# Minibinder mutations against a PaaI family thioesterase

The target is a PaaI family thioesterase from Paraburkholderia.

Target sequence: MKPANQDHAFITRFLETPHTPLPVLSNPMAIALGTHIVAADPQQGRLELEFTPSETFVQGTGVLQGGAVAGMLDFAMAFSVLARLGDTGTCATVDLTTAFLRAAPAGRYRAIGEIVRSGKSIAFCRAELWKHDDARGPVATAMATFVASSS

Starting binder sequence: MSEEMREDLALIIAYRRDLDEHYDRLLAAGARGEYSPATVRAIEAKWRRASARLDEWIAQLAEELRR

Every structure and effect described here is a computed prediction, and none rests on a binding measurement.

## Helix 1 and the start of helix 2

Q: What does D18->M, in helix 1, do to the starting binder?

A: The modelled interaction gets weaker. Binder D18 lies against target V116 and forms a salt bridge with target R117. Methionine cannot pair with that positive charge, which may be why the mutant has no reliable placement on the target. The parent sequence, meaning the best so far and the basis of the next design, remains the starting one.

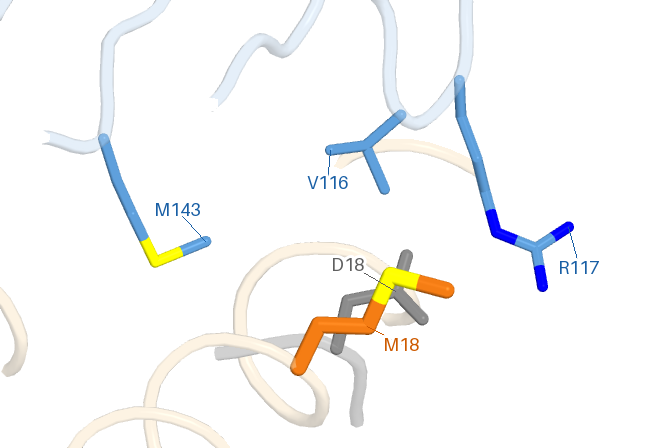
D18->M beside target V116, R117 and M143, with the old side chain in gray, the new one in orange and target residues in blue. In every panel, a dashed line is a polar contact in that particular model; the discussion ignores those that don't recur across predictions.

Q: How does H22->I, one turn further along, fare?

A: It is a predicted loss, and H22 stays. The histidine rests against target T141 and M143, whereas the mutant's binding position is uncertain. A flat ring with polar nitrogens may suit this partly polar patch better than a branched hydrocarbon.

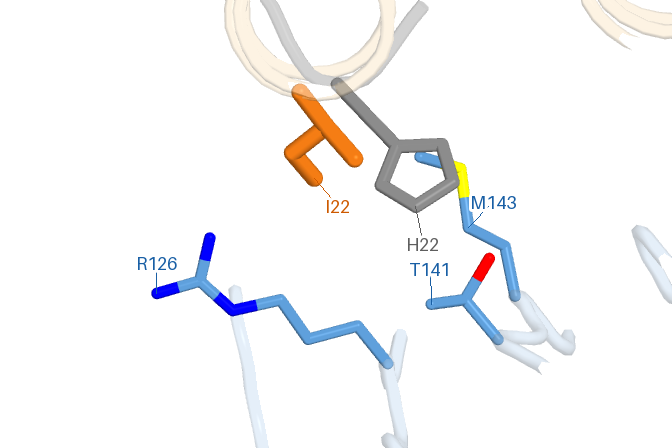
H22->I with target R126, T141 and M143.

Q: What follows from T39->M, early in helix 2?

A: The mutation is expected to reduce affinity and is dropped. Binder T39 only grazes target F100, yet with methionine the complex cannot be modelled reliably. So light a contact does not explain the result.

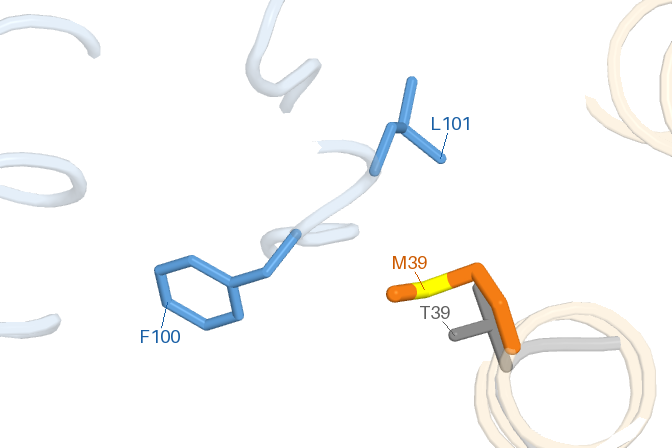
T39->M with target F100 and L101.

## Helix 1 along the target's strands

Q: What happens when L11->Y and L19->Y are made together?

A: The modelled interaction weakens, so both leucines stay. Binder L11 nestles among target R117, S118, I122 and F124, while L19 meets target M143. The double mutant finds no dependable binding position. A bulky tyrosine may fit poorly at either site, but the two effects cannot be separated.

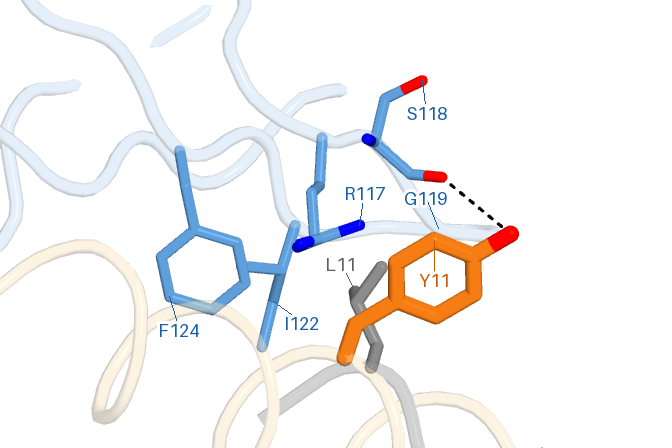
L11->Y with target R117, S118, G119, I122 and F124.

Q: What is the effect of pairing A14->G with Y15->F?

A: The pair gives a predicted gain, and both mutations enter the parent sequence. Binder A14 leans on target R117, whereas G14 makes a backbone hydrogen bond to it. F15 keeps the tyrosine's contacts with target F124 and M143, without bringing a hydroxyl to these nonpolar partners.

Elsewhere, binder H22 gains a hydrogen bond to target T141, W57 reaches target T145, and L11 loses touch with target R117. Helix 1 may be settling a little differently, though neither mutation can be credited alone.

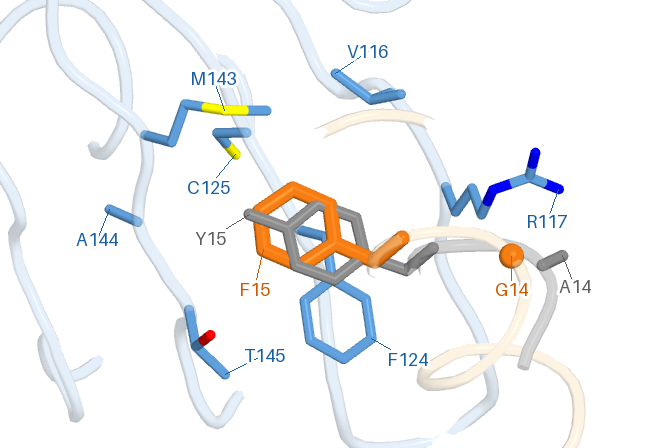
Y15->F and A14->G with target V116, R117, F124, C125, M143, A144 and T145.

Q: How does L11->I compare with this parent sequence?

A: It is expected to reduce affinity, and L11 is retained. Isoleucine keeps the leucine's contacts with target S118 and F124 and adds target R117, while binder K46 picks up target T97. These contacts do not account for the loss. Isoleucine branches closer to the backbone, which may suit the site or the helix less well.

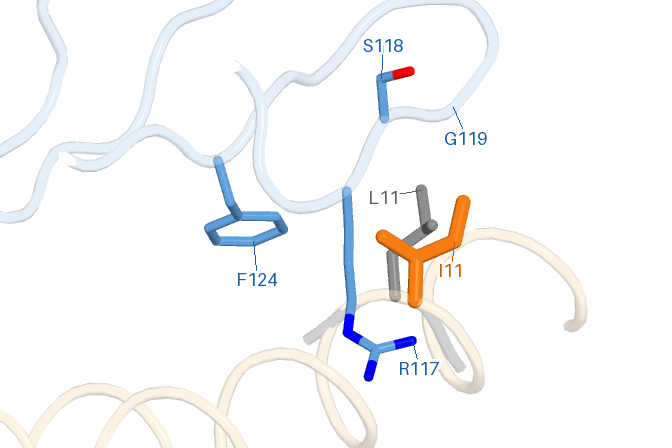
L11->I with target R117, S118, G119 and F124.

## Around target L101 and F124

Q: What comes of Y35->F, in the loop between the binder's helices?

A: The modelled interaction gets stronger, and F35 is carried forward. Both rings lie against target L101, so no new partner explains the gain. A plausible reading is that a wholly nonpolar ring is a better neighbor for leucine than one carrying a hydroxyl.

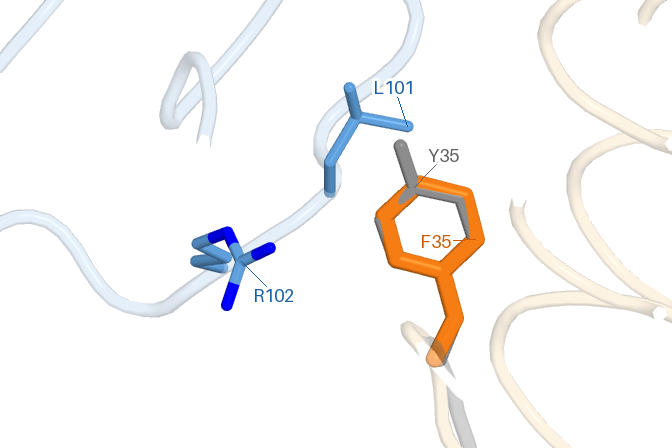
Y35->F with target L101 and R102.

Q: What if L11->I is combined with R25->F, also in helix 1?

A: The result is a large predicted loss, and neither mutation is kept. Binder L11 touches target S118 and F124, and R25 sits near the like-charged target R126. Removing that repulsion might seem helpful, but the mutant cannot be placed with confidence. L11->I was already unfavorable in the previous parent sequence, and the share due to R25->F is unknown.

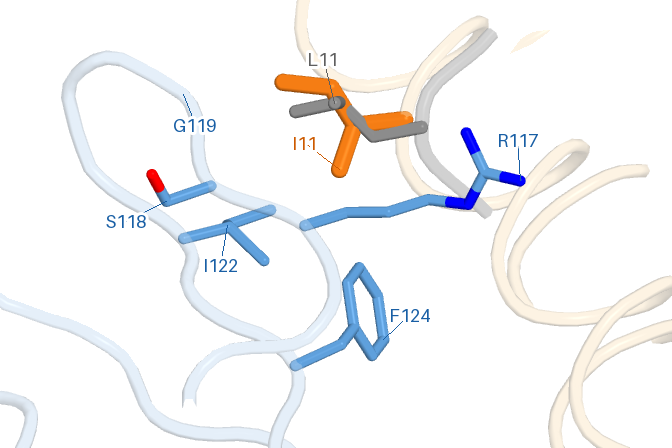
L11->I with target R117, S118, G119, I122 and F124.

Q: How does the binder respond to I43->L in helix 2?

A: Predicted affinity is about the same, so the parent sequence keeps I43. Both side chains meet target L101, and leucine also reaches target A99. This nonpolar patch appears to accept either shape, and the added contact brings no clear benefit.

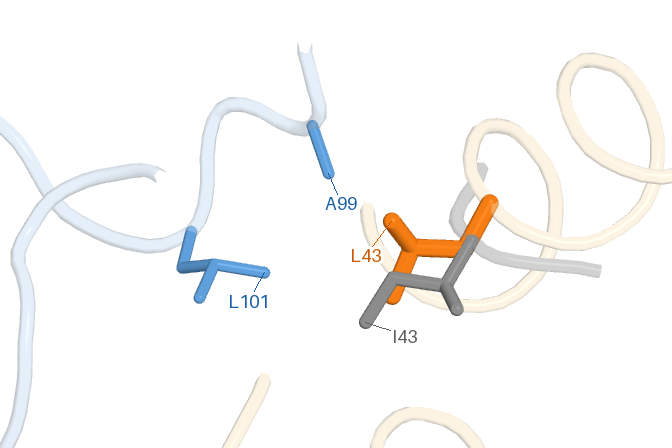
I43->L with target A99 and L101.

Q: What does I12->T do in helix 1?

A: It is expected to enhance affinity and joins the parent sequence. Threonine preserves the isoleucine's contact with target F124, and binder E4 now lies against target K120. A smaller, partly polar residue seems sufficient here and may let the beginning of helix 1 settle closer to that target loop.

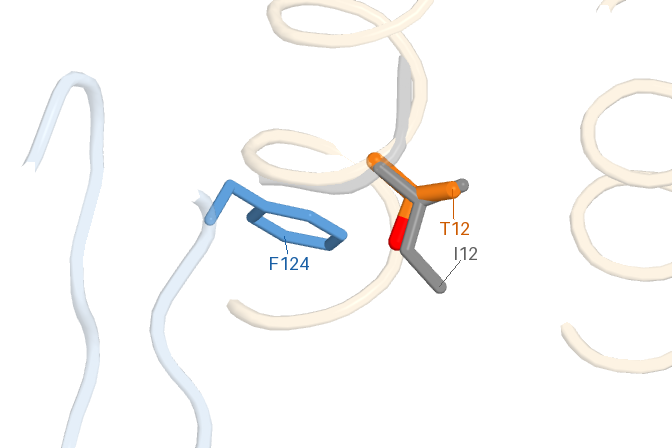
I12->T with target F124.

Q: How do L11->D and L19->F fare together?

A: The modelled interaction becomes much weaker, and the pair is discarded. Binder D11 still touches target F124 but gives up the leucine's contact with target S118. F19 keeps target M143 and adds target T97, while binder D8 reaches target I122. Putting a charge against the F124 ring is a plausible cost, although the larger residue at position 19 could also contribute.

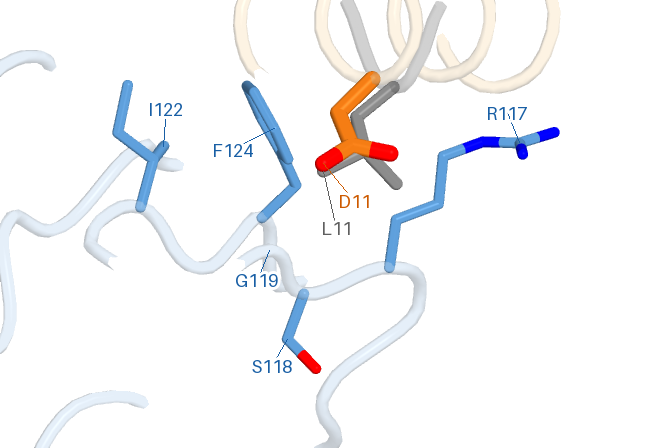
L11->D with target R117, S118, G119, I122 and F124.

## Helix 2 across the target's strands

Q: What is the outcome of W57->R?

A: A predicted gain, which puts R57 into the parent sequence. Binder W57 covers target I122, F124 and T145, while arginine has no lasting contact with the target. The contacts therefore do not explain the improvement. Perhaps the bulky tryptophan hinders the seating of nearby residues, whereas a flexible, charged side chain can turn toward water.

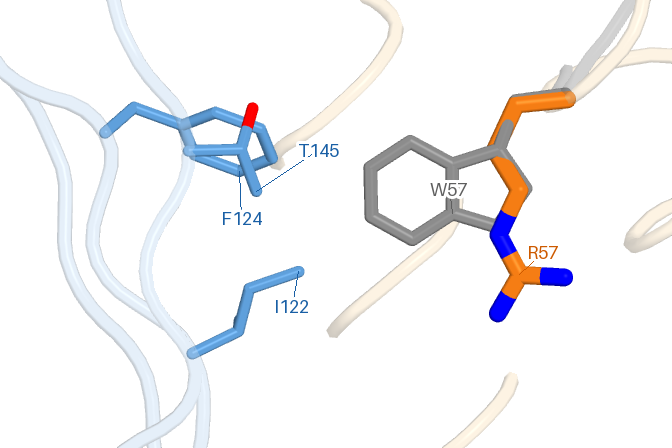
W57->R with target I122, F124 and T145.

Q: What about A50->G, in the middle of helix 2?

A: The modelled interaction gets weaker, so A50 remains. Its methyl group rests on target T97, and glycine has no side chain to maintain that contact. Glycine also tends to destabilize helices, which may add to the cost.

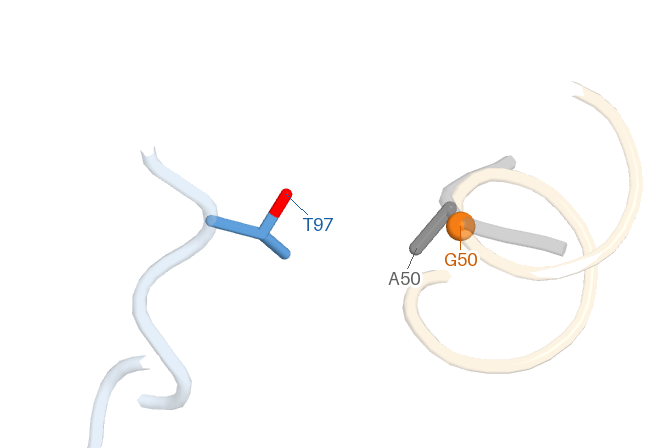
A50->G with target T97.

Q: What happens when T39->V accompanies A50->G?

A: The two are expected to reduce affinity sharply and are not adopted. Binder T39 brushes target F100 and L101, while valine sits more firmly against L101. G50 again lets go of target T97.

Binder E34 gains a backbone hydrogen bond to target R102, but helix 1 pays elsewhere: E4 leaves target K120, T12 leaves target F124, and H22 loses its hydrogen bond to target T141. The loss exceeds that of A50->G alone, suggesting that valine contributes.

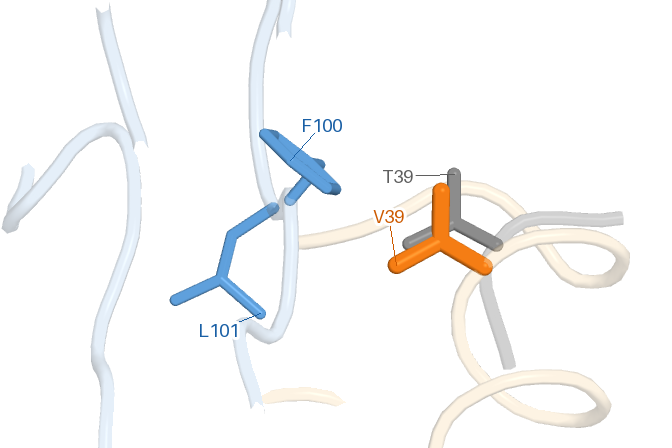
T39->V with target F100 and L101.

Q: What does T39->M do in the current parent sequence?

A: Here it brings a large predicted loss, and T39 stays. Methionine still skims target F100 but lacks the threonine's light contact with target L101. That small difference hardly explains the size of the effect. Both replacements tried here remove a hydroxyl, which may matter to the binder's own structure near the start of helix 2.

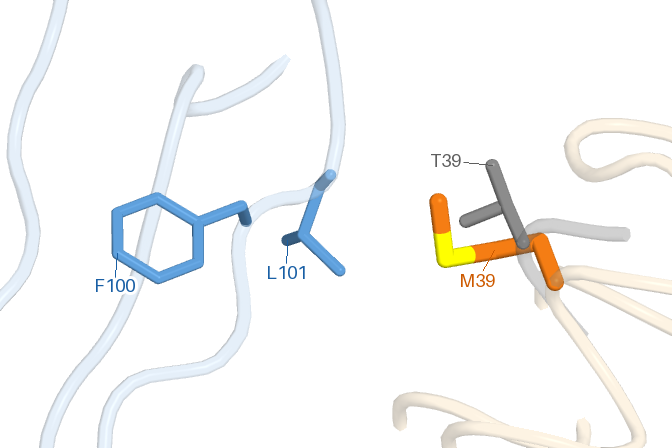
T39->M with target F100 and L101.

Q: And T39->V on its own?

A: The modelled interaction is far weaker, so the parent sequence is unchanged. Valine again presses against target L101, while binder E4 loses target K120 and K46 loses target T97. This mutation is thus enough for a large loss without A50->G. Since valine has nearly the shape of threonine, the missing hydroxyl is a likelier cause than size.

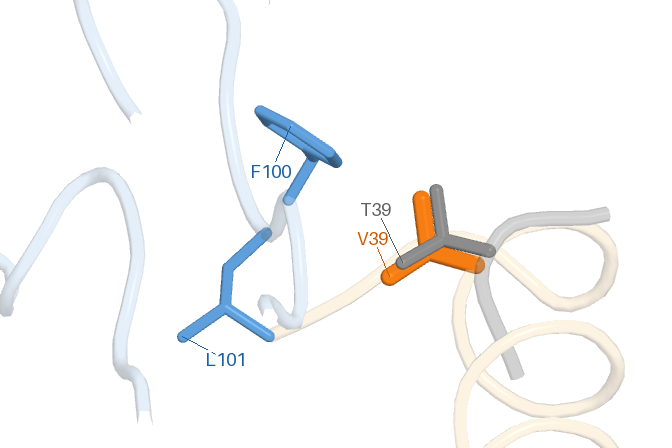
T39->V with target F100 and L101.

## The center of helix 1 and the binder's C-terminus

Q: What is the effect of F15->L in helix 1?

A: Affinity is predicted to fall steeply, and F15 is kept. The phenylalanine spans target F124 and M143, and with leucine there is no trustworthy model of the complex. Tyrosine also reaches both residues, so the site probably needs the breadth of an aromatic ring as well as nonpolar character.

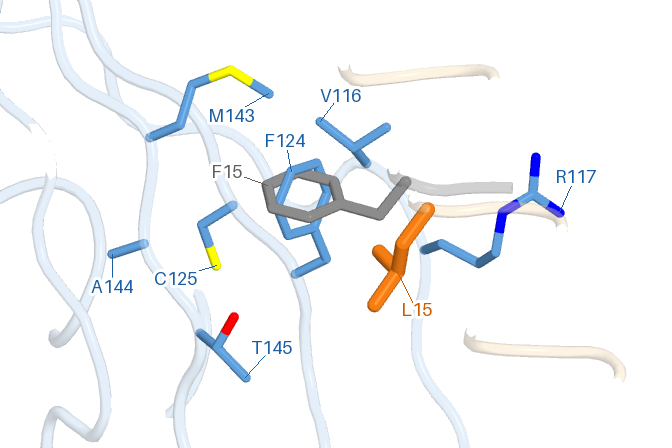
F15->L with target V116, R117, F124, C125, M143, A144 and T145.

Q: How does T39->V fare alongside R67->Q, at the binder's C-terminus?

A: The combination is a large predicted loss and is set aside. Neither R67 nor Q67 holds a contact with the target. V39 only brushes target F100 and L101, as threonine does, but binder E4 and T12 lose target K120 and F124, respectively. The outcome resembles that of T39->V alone, with no sign that glutamine compensates.

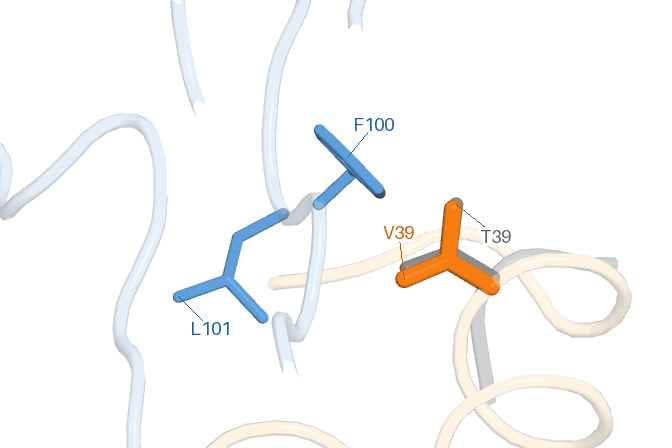
T39->V with target F100 and L101.

Q: What does E64->A, late in helix 2, change?

A: The modelled interaction is essentially unchanged, and E64 stays. Neither side chain engages the target consistently, which fits a neutral result. Binder K46 loses its contact with target T97, with no evident penalty.

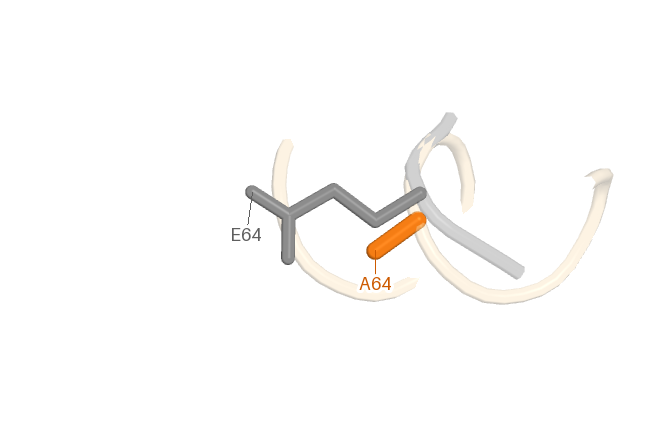
E64->A, with no target residue near enough to be drawn.

## What the target wants from a binder

The best design overall carries I12->T, A14->G, Y15->F, Y35->F and W57->R. Its predicted interaction is much stronger than that of the starting binder, and its interface is modelled with confidence.

Final binder sequence: MSEEMREDLALTIGFRRDLDEHYDRLLAAGARGEFSPATVRAIEAKWRRASARLDERIAQLAEELRR

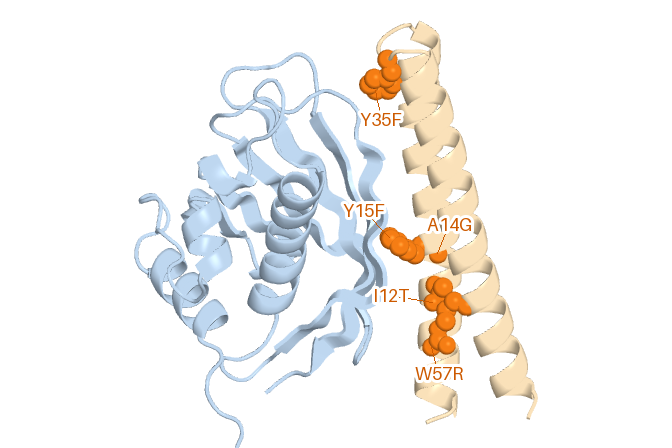
The whole final complex, with the target in pale blue, the binder in pale orange and side chains that differ from the start as orange spheres.

The predictions favor a nonpolar center over target F124 and M143, with an aromatic ring at binder position 15 and leucines at 11 and 19. Position 11 does worse with isoleucine, while the evidence for L19 comes only from paired mutations. Threonine is preferred to isoleucine at 12. Glycine at 14, whose backbone bonds to target R117, is favored in combination with F15.

Around this center, the models favor polar partners: binder D18 for a salt bridge with target R117, and H22 for a hydrogen bond with target T141. Binder E4 also hydrogen-bonds to target S121, K46 to the backbone of target T98, and R53 pairs with target D95, although none of these positions was varied.

Target L101 is met by nonpolar binder residues: L26, phenylalanine in preference to tyrosine at 35, and either isoleucine or leucine at 43. Nearby, the predictions strongly favor threonine at 39 despite its slight contact. In the rest of helix 2, they favor alanine at 50, against target T97, and arginine over tryptophan at 57.

The changes to avoid, according to the predictions, are methionine at 18, isoleucine at 22, leucine at 15, valine or methionine at 39, and glycine at 50. Added contact alone is a poor guide on this surface, since a mutation can gain target neighbors and still lower the predicted affinity.